# Fitting a nanobody to a Kindlin_2_N domain-containing protein

The surface this nanobody covered on its target, a Kindlin_2_N domain-containing protein, comprised a helix bearing both hydrophobic and charged side chains, the loops at either end, and a phenylalanine-rich stretch near the C-terminus. All structures and binding outcomes here were computed rather than measured.

Target sequence: MAHLVENGIINDGSWQISILVTDLNIQRHLFVTGTLHIGGLMLRLVDDIDVTRDWSDHALWWPEKRRWLTHTRSTLDQIGITANCNLEFTPQHKLAKFVFFFHTDFFL

Starting nanobody: QLQLVESGGGLVQAGGSLRLSCTASGSTFVMGWFRQGPGKEREFVAVIFVRRGKTYYVDSVKGRFTISRDNAKNTLYLQMNSLKSEDTAVYYCAAITVDYTNTAYWGKGTRVTVSS

In silico complex, binder last:
């Protein structure tokens, strides 16, 4: 059954977020909820891309706010990300390997 | 509520091999292995994305450890070869379910001791 869409939000509380994977120049669209953590979003994005590559130097960038989303346990609601935000998944020079996937803070 | 049960830990001589197993009680999105050595923080070892089988490893185990999954048995494996004393740790199975939750599920752990 089709869900009601209001301000880009489906009636089950999910909405579609747009992420540009800059190294591949591809746009991905994922359904998310406000309670999803930044770390969880990155995990779902990597699964969706379906390209075998070491993504460990990548992070989410919010161009309109000029902000890296590096606190992986923050939720989309806590950061203020909404359905119309456009994010980038892109290399960040300062990242150590494995930060975006399995940082212990995300799993603990 | 997802339950994860590890097995296969034990005492092994350096250079030896060991295979860990973890059976999940339900559907998973991502499964992985973490470990905690004596006096150390828990660290990432390996992960597998269930849908497409993509895997990632910490550099220190690449070429020695292989993560795999039997989808029919809903069971995660870690094949550990060429074991070293620094691999001594409690190994934890971890998983994230297919829903939008932010909570990882953890097993109770299985102890691996590598003697020299």
């Amino acid at each position: 059954m089709a869900h009601l869409v209001e301000n880009g939000i489906i009636n089950d509380g999910s909405w579609q977020i747009s992420i540009l994977v800059t190294d591949l120049n591809i746009q991905r669209h994922l359904f998310v909820t406000g309670t999803l953590h930044i770390g969880g979003l990155m995990l779902r994005l990597v699964d969706d891309i379906d390209v075998t590559r070491d993504w460990s130097d990548h992070a989410l960038w919010w161009p309109e706010k000029r902000r890296w989303l590096t606190h992986t346990r923050s939720t989309l609601d806590q950061i203020g990300i909404t359905a119309n935000c456009n994010l980038e998944f892109t290399p960040q020079h300062k990242l150590a390997k494995f930060v975006f996937f399995f940082h212990t803070d995300f799993f603990l | 509520q997802l339950q994860l049960v590890e097995s296969g830990g034990g005492l092994v001589q350096a250079g030896g091999s060991l295979r860990l197993s973890c059976t999940a009680s339900g559907s998973t999105f991502v499964m992985g292995w973490f470990r905690q050595g004596p006096g150390k923080e828990r660290e990432f070892v390996a992960v597998i994305f269930v849908r497409r089988g993509k895997t990632y490893y910490v550099d220190s185990v690449k070429g020695r450890f292989t993560i795999s999954r039997d989808n029919a048995k809903n069971t995660l494996y870690l094949q550990m070869n060429s074991l070293k004393s620094e691999d001594t740790a409690v190994y934890y199975c971890a998983a994230i379910t297919v829903d939008y939750t932010n909570t990882a599920y953890w097993g109770k752990g299985t102890r691996v001791t590598v003697s020299s």

Numbering runs sequentially along each chain and follows no antibody scheme. Each candidate was built from the current lead, initially the starting nanobody, and compared with it.

## 1. Positions 29 and 51

Editing phenylalanine 29 to tyrosine and arginine 51 to lysine made predicted binding drop sharply. In CDR1, Phe29 had rested on the target helix at Leu43, Arg44 and Asp47, while Arg51 in CDR2 formed a salt bridge with that aspartate. The candidate had no reliable pose. Burying a hydroxyl or shortening the cation's reach could each have been responsible.

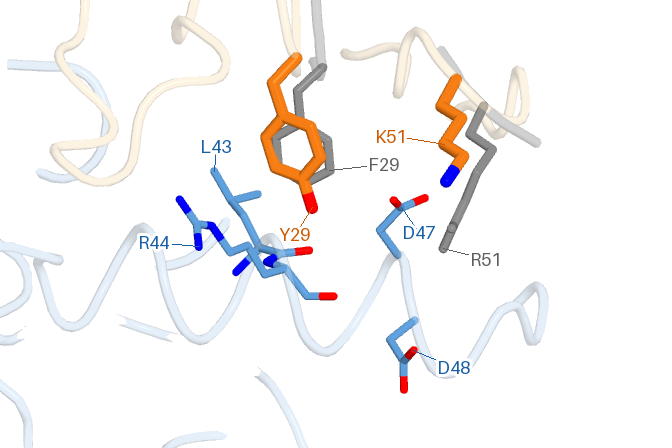
Phenylalanine 29 to tyrosine and arginine 51 to lysine (old side chains gray, new orange), beside target Leu43, Arg44, Asp47 and Asp48 (blue). Here and below, any dashes link polar atoms that lie close in one sampled model; the text goes by what most predictions agree on, which may be fewer bonds.

## 2. Positions 101 and 102

The candidate with threonine 101 to leucine and asparagine 102 to aspartate was predicted to bind far worse. In CDR3, Thr101 had lacked a steady partner, but Asn102 had hydrogen-bonded to the backbone of target Thr35 and touched Leu36 and His37. No convincing complex emerged, perhaps because aspartate lacks asparagine's donor group, although the edits were not separated here.

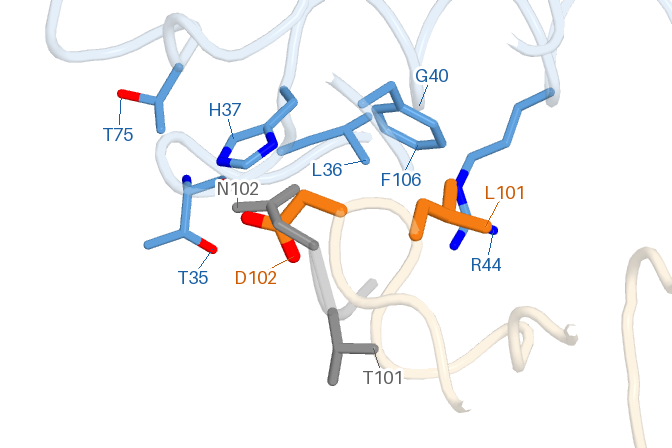
Threonine 101 to leucine and asparagine 102 to aspartate, overlaid on the earlier pose near target Thr35, Leu36 and His37.

## 3. Positions 30 and 54

With valine 30 to leucine and lysine 54 to arginine in place, expected affinity was higher, and this became the current lead. Leu30 reached target Leu43 and Phe107, where the shorter valine had made no steady contact.

Lys54 had simply leaned on target Asp50. Arg54 formed a salt bridge with it, hydrogen-bonded to its backbone and to Thr52, and lay against Val51, as suits a broad guanidinium group with several donors. Either edit or both could explain the gain, which came despite binder Arg51 losing a hydrogen bond.

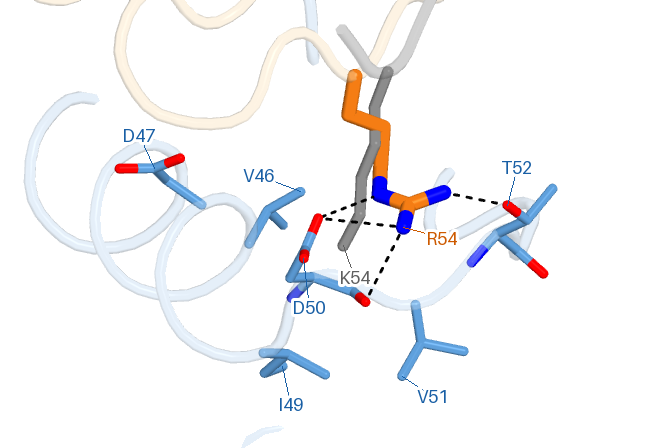
Lysine 54 to arginine, with target Asp50, Val51 and Thr52.

## 4. Position 29

Changing phenylalanine 29 to histidine greatly diminished modelled binding. Phenylalanine had covered target Leu43, Arg44 and Asp47, whereas the histidine candidate could not be placed reliably. This lone edit suggested that a smaller, more polar ring was a poor match for that face of the helix.

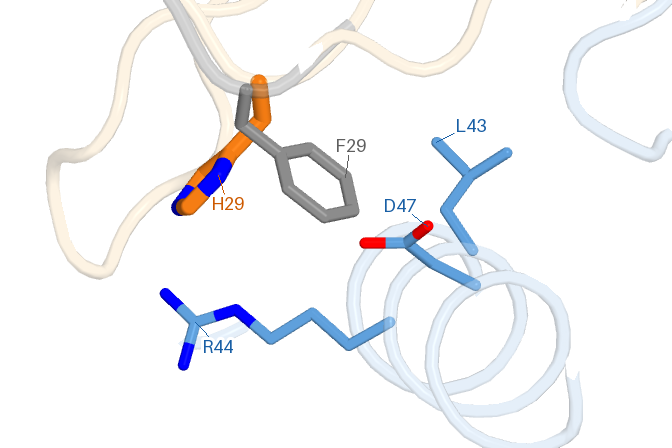
Phenylalanine 29 to histidine, with target Leu43, Arg44 and Asp47.

## 5. Position 30

Editing leucine 30 to glutamate sent predicted binding steeply down. Leucine had nestled against target Leu43 and Phe107, and no dependable pose remained after the edit. The likely cost was pushing a carboxylate between hydrophobic side chains.

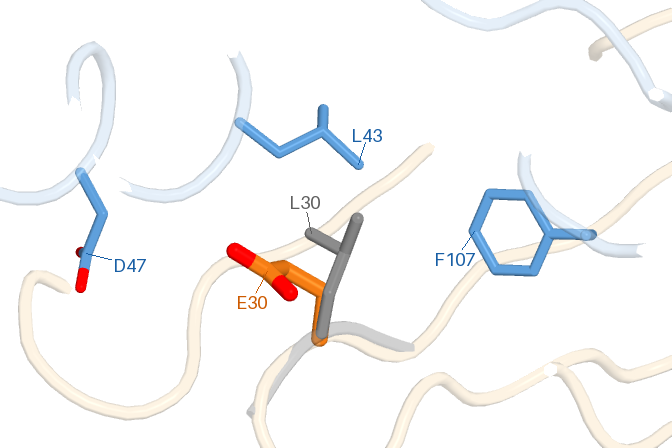
Leucine 30 to glutamate, overlaid on the earlier pose near target Leu43, Asp47 and Phe107.

## 6. Positions 29 and 104

The candidate carrying phenylalanine 29 to tyrosine and alanine 104 to phenylalanine was predicted to bind worse. Tyr29 kept target Arg44 and Asp47 but lost Leu43. Binder Phe104 touched target Phe107 as alanine had, while binder Leu30 and Phe34 lost that ring. Added polarity at 29 or crowding at 104 may have disturbed the hydrophobic packing.

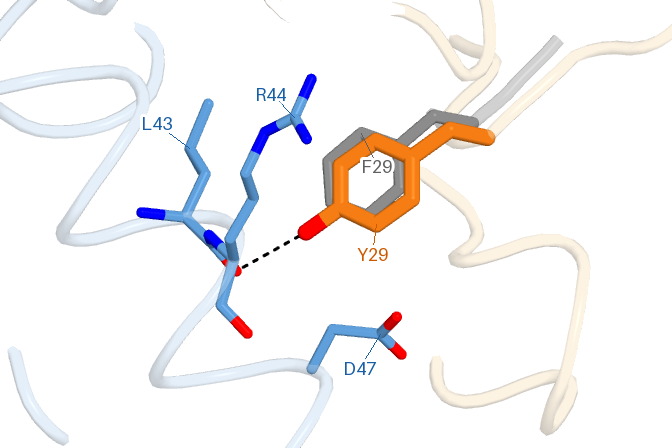
Phenylalanine 29 to tyrosine, with target Leu43, Arg44 and Asp47.

## 7. Position 102

After the edit of asparagine 102 to phenylalanine, expected affinity was about the same, so the current lead stayed. Asparagine had touched target Leu36 in the lead's model, and the ring also reached Gly40, Leu43, Arg44 and Phe106. Losses elsewhere, including the backbone hydrogen bond from binder Asp99 to target Arg44, may have offset the broader coverage.

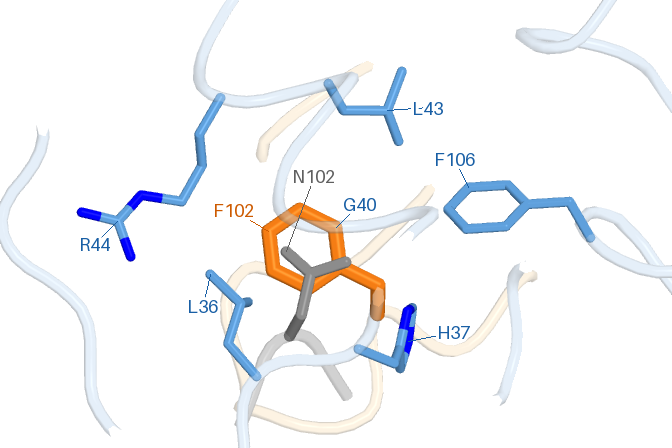
Asparagine 102 to phenylalanine, with target Leu36, Gly40, Leu43, Arg44 and Phe106.

## 8. Positions 56 and 99

Changing tyrosine 56 to leucine and aspartate 99 to serine severely weakened modelled binding. Tyr56, just after CDR2, had lain against target Val46 and Phe102, and the backbone of Asp99 had bonded to target Arg44. The new pose was too uncertain to interpret. Serine retains that backbone, making the lost ring a plausible cause, but the lost charge could also have mattered.

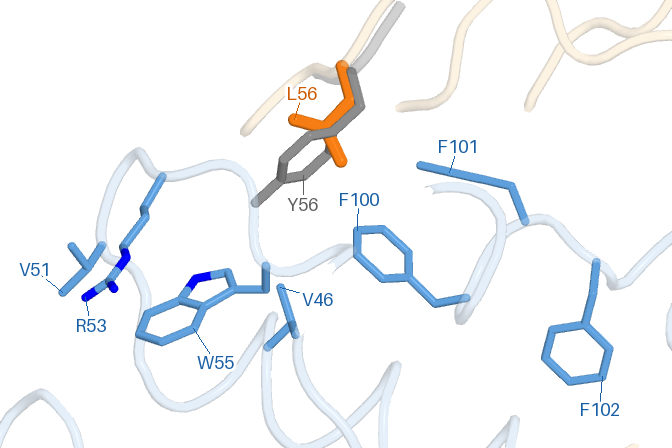
Tyrosine 56 to leucine, with target Val46, Trp55 and Phe102.

## 9. Position 100

Editing tyrosine 100 to asparagine raised predicted binding, and the edit was carried forward. Tyrosine had touched target Ser14, Phe31, Val32 and Thr33, whereas asparagine had no lasting contact. Its neighbour Thr101 now hydrogen-bonded to target Arg44 in place of binder Asp99. Removing the ring may have let CDR3 settle more comfortably against the helix.

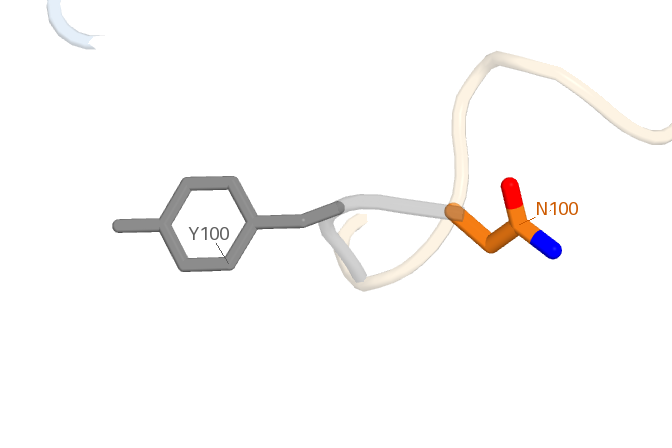
Tyrosine 100 to asparagine, with the old binder overlaid on the new pose and no target residue close enough to draw.

## 10. Positions 101 and 102

The candidate with threonine 101 to alanine and asparagine 102 to tyrosine was computed to bind worse. Ala101 gave up the hydrogen bond to target Arg44 and only grazed His37. Tyr102 met target Gly40 but lost asparagine's bonds to the backbone of Thr35 and His37. Shedding these polar contacts together probably hurt, though neither edit was tested alone.

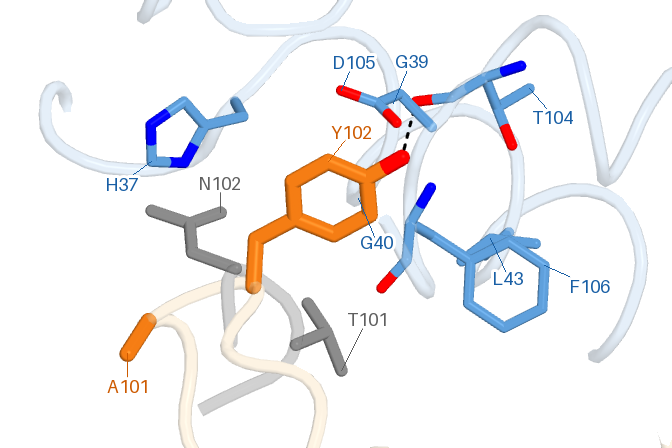
Threonine 101 to alanine and asparagine 102 to tyrosine, with target His37, Gly40 and Leu43.

## 11. Position 52

With arginine 52 to tyrosine, expected affinity was essentially unchanged, and the edit was not kept. Arginine had formed a salt bridge with target Asp50 and hydrogen bonds to the backbone of Asp47 and Asp48. Tyrosine merely rested on Asp50. Binder Arg51 and Arg54 may have supplied enough charge for this acidic patch.

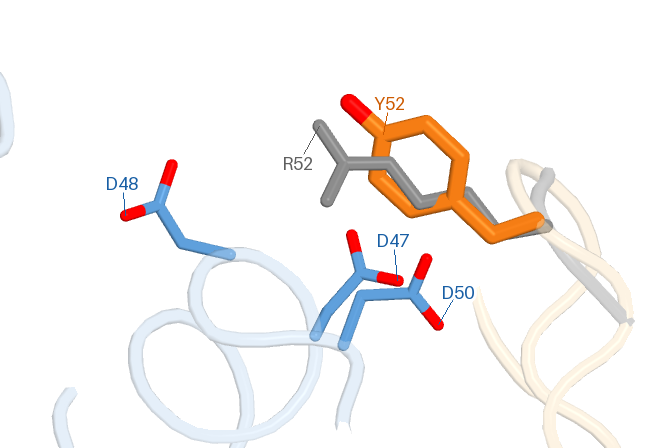
Arginine 52 to tyrosine, with target Asp47, Asp48 and Asp50.

## 12. Position 102

Changing asparagine 102 to aspartate, this time alone, diminished modelled binding. Aspartate kept the bond to the backbone of target His37 but lost Thr35 and Leu36. An amide can both donate and accept hydrogen bonds, whereas a carboxylate only accepts. Aspartate also offered none of the packing that may have compensated with phenylalanine.

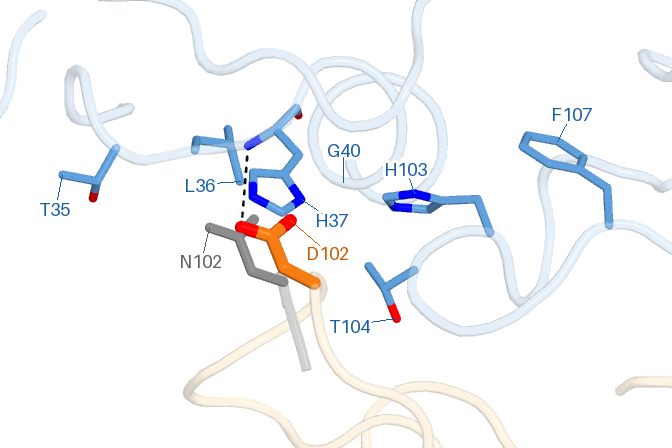
Asparagine 102 to aspartate, with target Thr35, Leu36 and His37.

## 13. Position 104

Editing alanine 104 to methionine held predicted binding roughly steady, so alanine stayed. Both side chains touched target Phe107, but with methionine, binder Trp106 lost its packing and hydrogen bond to that residue. The extra bulk seemed to displace a neighbour for no net benefit.

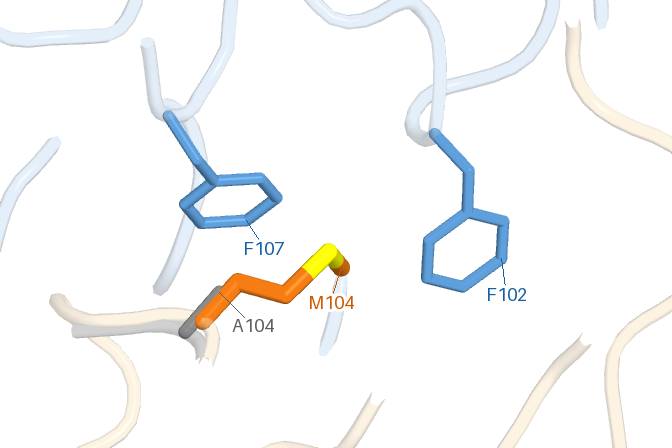
Alanine 104 to methionine, with target Phe102 and Phe107.

## 14. Positions 29 and 49

The candidate combining phenylalanine 29 to glutamate and phenylalanine 49 to asparagine was predicted to bind far worse. Together the rings had covered target Leu43, Arg44, Val46 and Asp47, and no credible pose formed without them. Polar replacements presumably stripped the helix of its hydrophobic cover, though the share due to position 49 remained unknown.

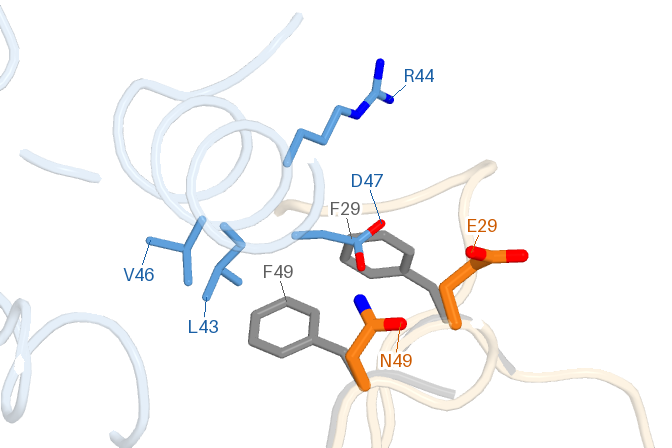
Phenylalanine 29 to glutamate and phenylalanine 49 to asparagine, overlaid on the earlier pose near target Leu43, Arg44, Val46 and Asp47.

## 15. Position 97

Once threonine 97 to proline was in the sequence, expected affinity was higher, and this became the current lead. Neither residue made steady contact with the target, so the contacts did not explain the gain. Proline restricts the backbone and might have helped hold CDR3 in a suitable shape.

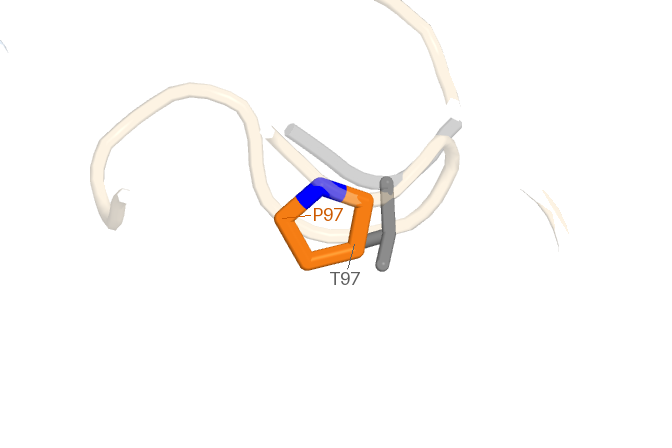
Threonine 97 to proline, with no target residue near enough to draw.

## 16. Position 101

Changing threonine 101 to leucine left modelled binding about level, and threonine was retained. Its hydrogen bond to target Arg44 gave way to packing against Leu36 and Arg44, apparently an even trade. This pointed toward aspartate as the problem in candidate 2, although the surrounding sequence differed.

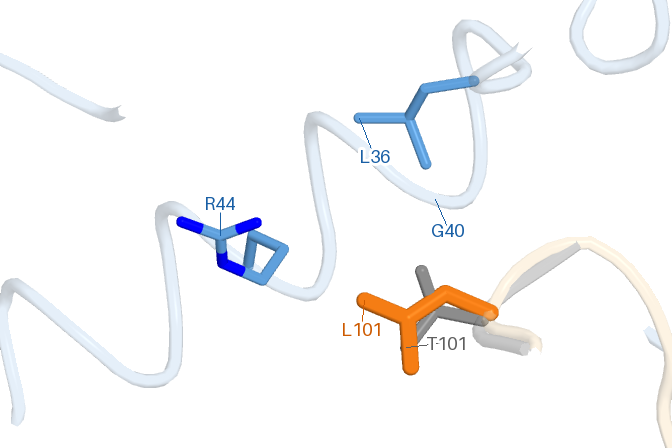
Threonine 101 to leucine, with target Leu36, Gly40 and Arg44.

## 17. Position 54

Editing arginine 54 to alanine lowered predicted binding. The salt bridge, hydrogen bonds and packing along target Asp50 to Thr52 disappeared, and the pose shifted. Binder Phe44 also lost target Phe102, and binder Tyr56 lost target Val46 and Val51. Arginine therefore appeared to help position this whole side of the interface.

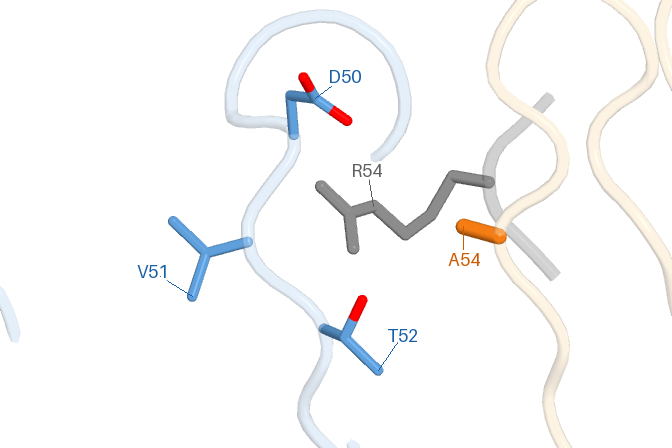
Arginine 54 to alanine, with target Asp50, Val51 and Thr52.

## 18. Positions 49 and 51

The candidate with phenylalanine 49 to arginine and arginine 51 to threonine was computed to bind far worse. Phe49 had covered target Leu43, Val46 and Asp47, and Arg51 had paired with that aspartate. No trustworthy pose was found. Placing charge on a hydrophobic patch, removing the salt bridge, or both could have caused this.

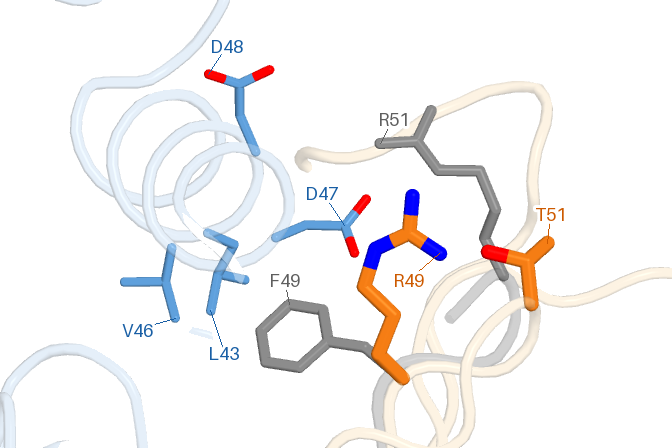
Phenylalanine 49 to arginine and arginine 51 to threonine, overlaid on the earlier pose near target Leu43, Val46, Asp47 and Asp48.

## The resulting design and the target's preferences

Candidate 15 ranked best overall, carrying valine 30 to leucine, lysine 54 to arginine, threonine 97 to proline and tyrosine 100 to asparagine. It was predicted to bind far better than the start, with moderate confidence in the modelled interface.

Final sequence: QLQLVESGGGLVQAGGSLRLSCTASGSTFLMGWFRQGPGKEREFVAVIFVRRGRTYYVDSVKGRFTISRDNAKNTLYLQMNSLKSEDTAVYYCAAIPVDNTNTAYWGKGTRVTVSS

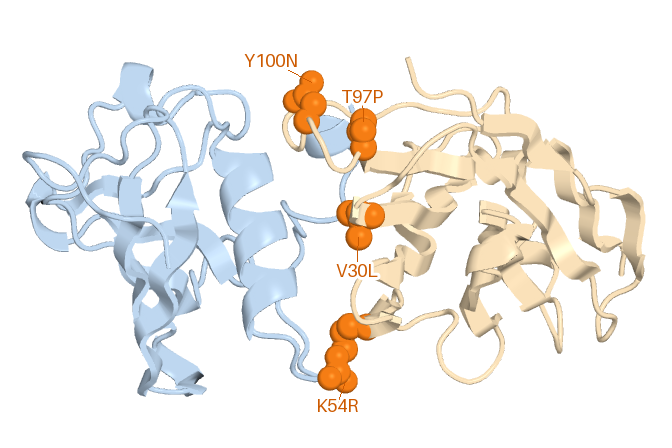
The final complex, with the target pale blue, the binder pale orange and side chains that differ from the start as orange spheres.

Over the target helix around Leu43 and Val46, the predictions favored hydrophobic cover from binder Phe29, Leu30, Phe49 and Tyr56, although the last two were edited only in pairs. Target Phe102 and Phe107 sat against a hydrophobic surface that included binder Phe34, Phe44 and Trp106, none of them varied. Alanine sufficed at nearby binder position 104.

For the target's acidic edge, the models favored arginine at binder position 54, with Arg51 retained opposite target Asp47, while position 52 tolerated tyrosine. In CDR3 they preferred proline at 97 and asparagine over tyrosine at 100. They accepted either hydrogen bonding or packing at 101 (threonine or leucine) and 102 (asparagine or phenylalanine).

The predictions argued against more polar residues at binder position 29, negative charge at 30 or 102, and cutting back the side chain at 54.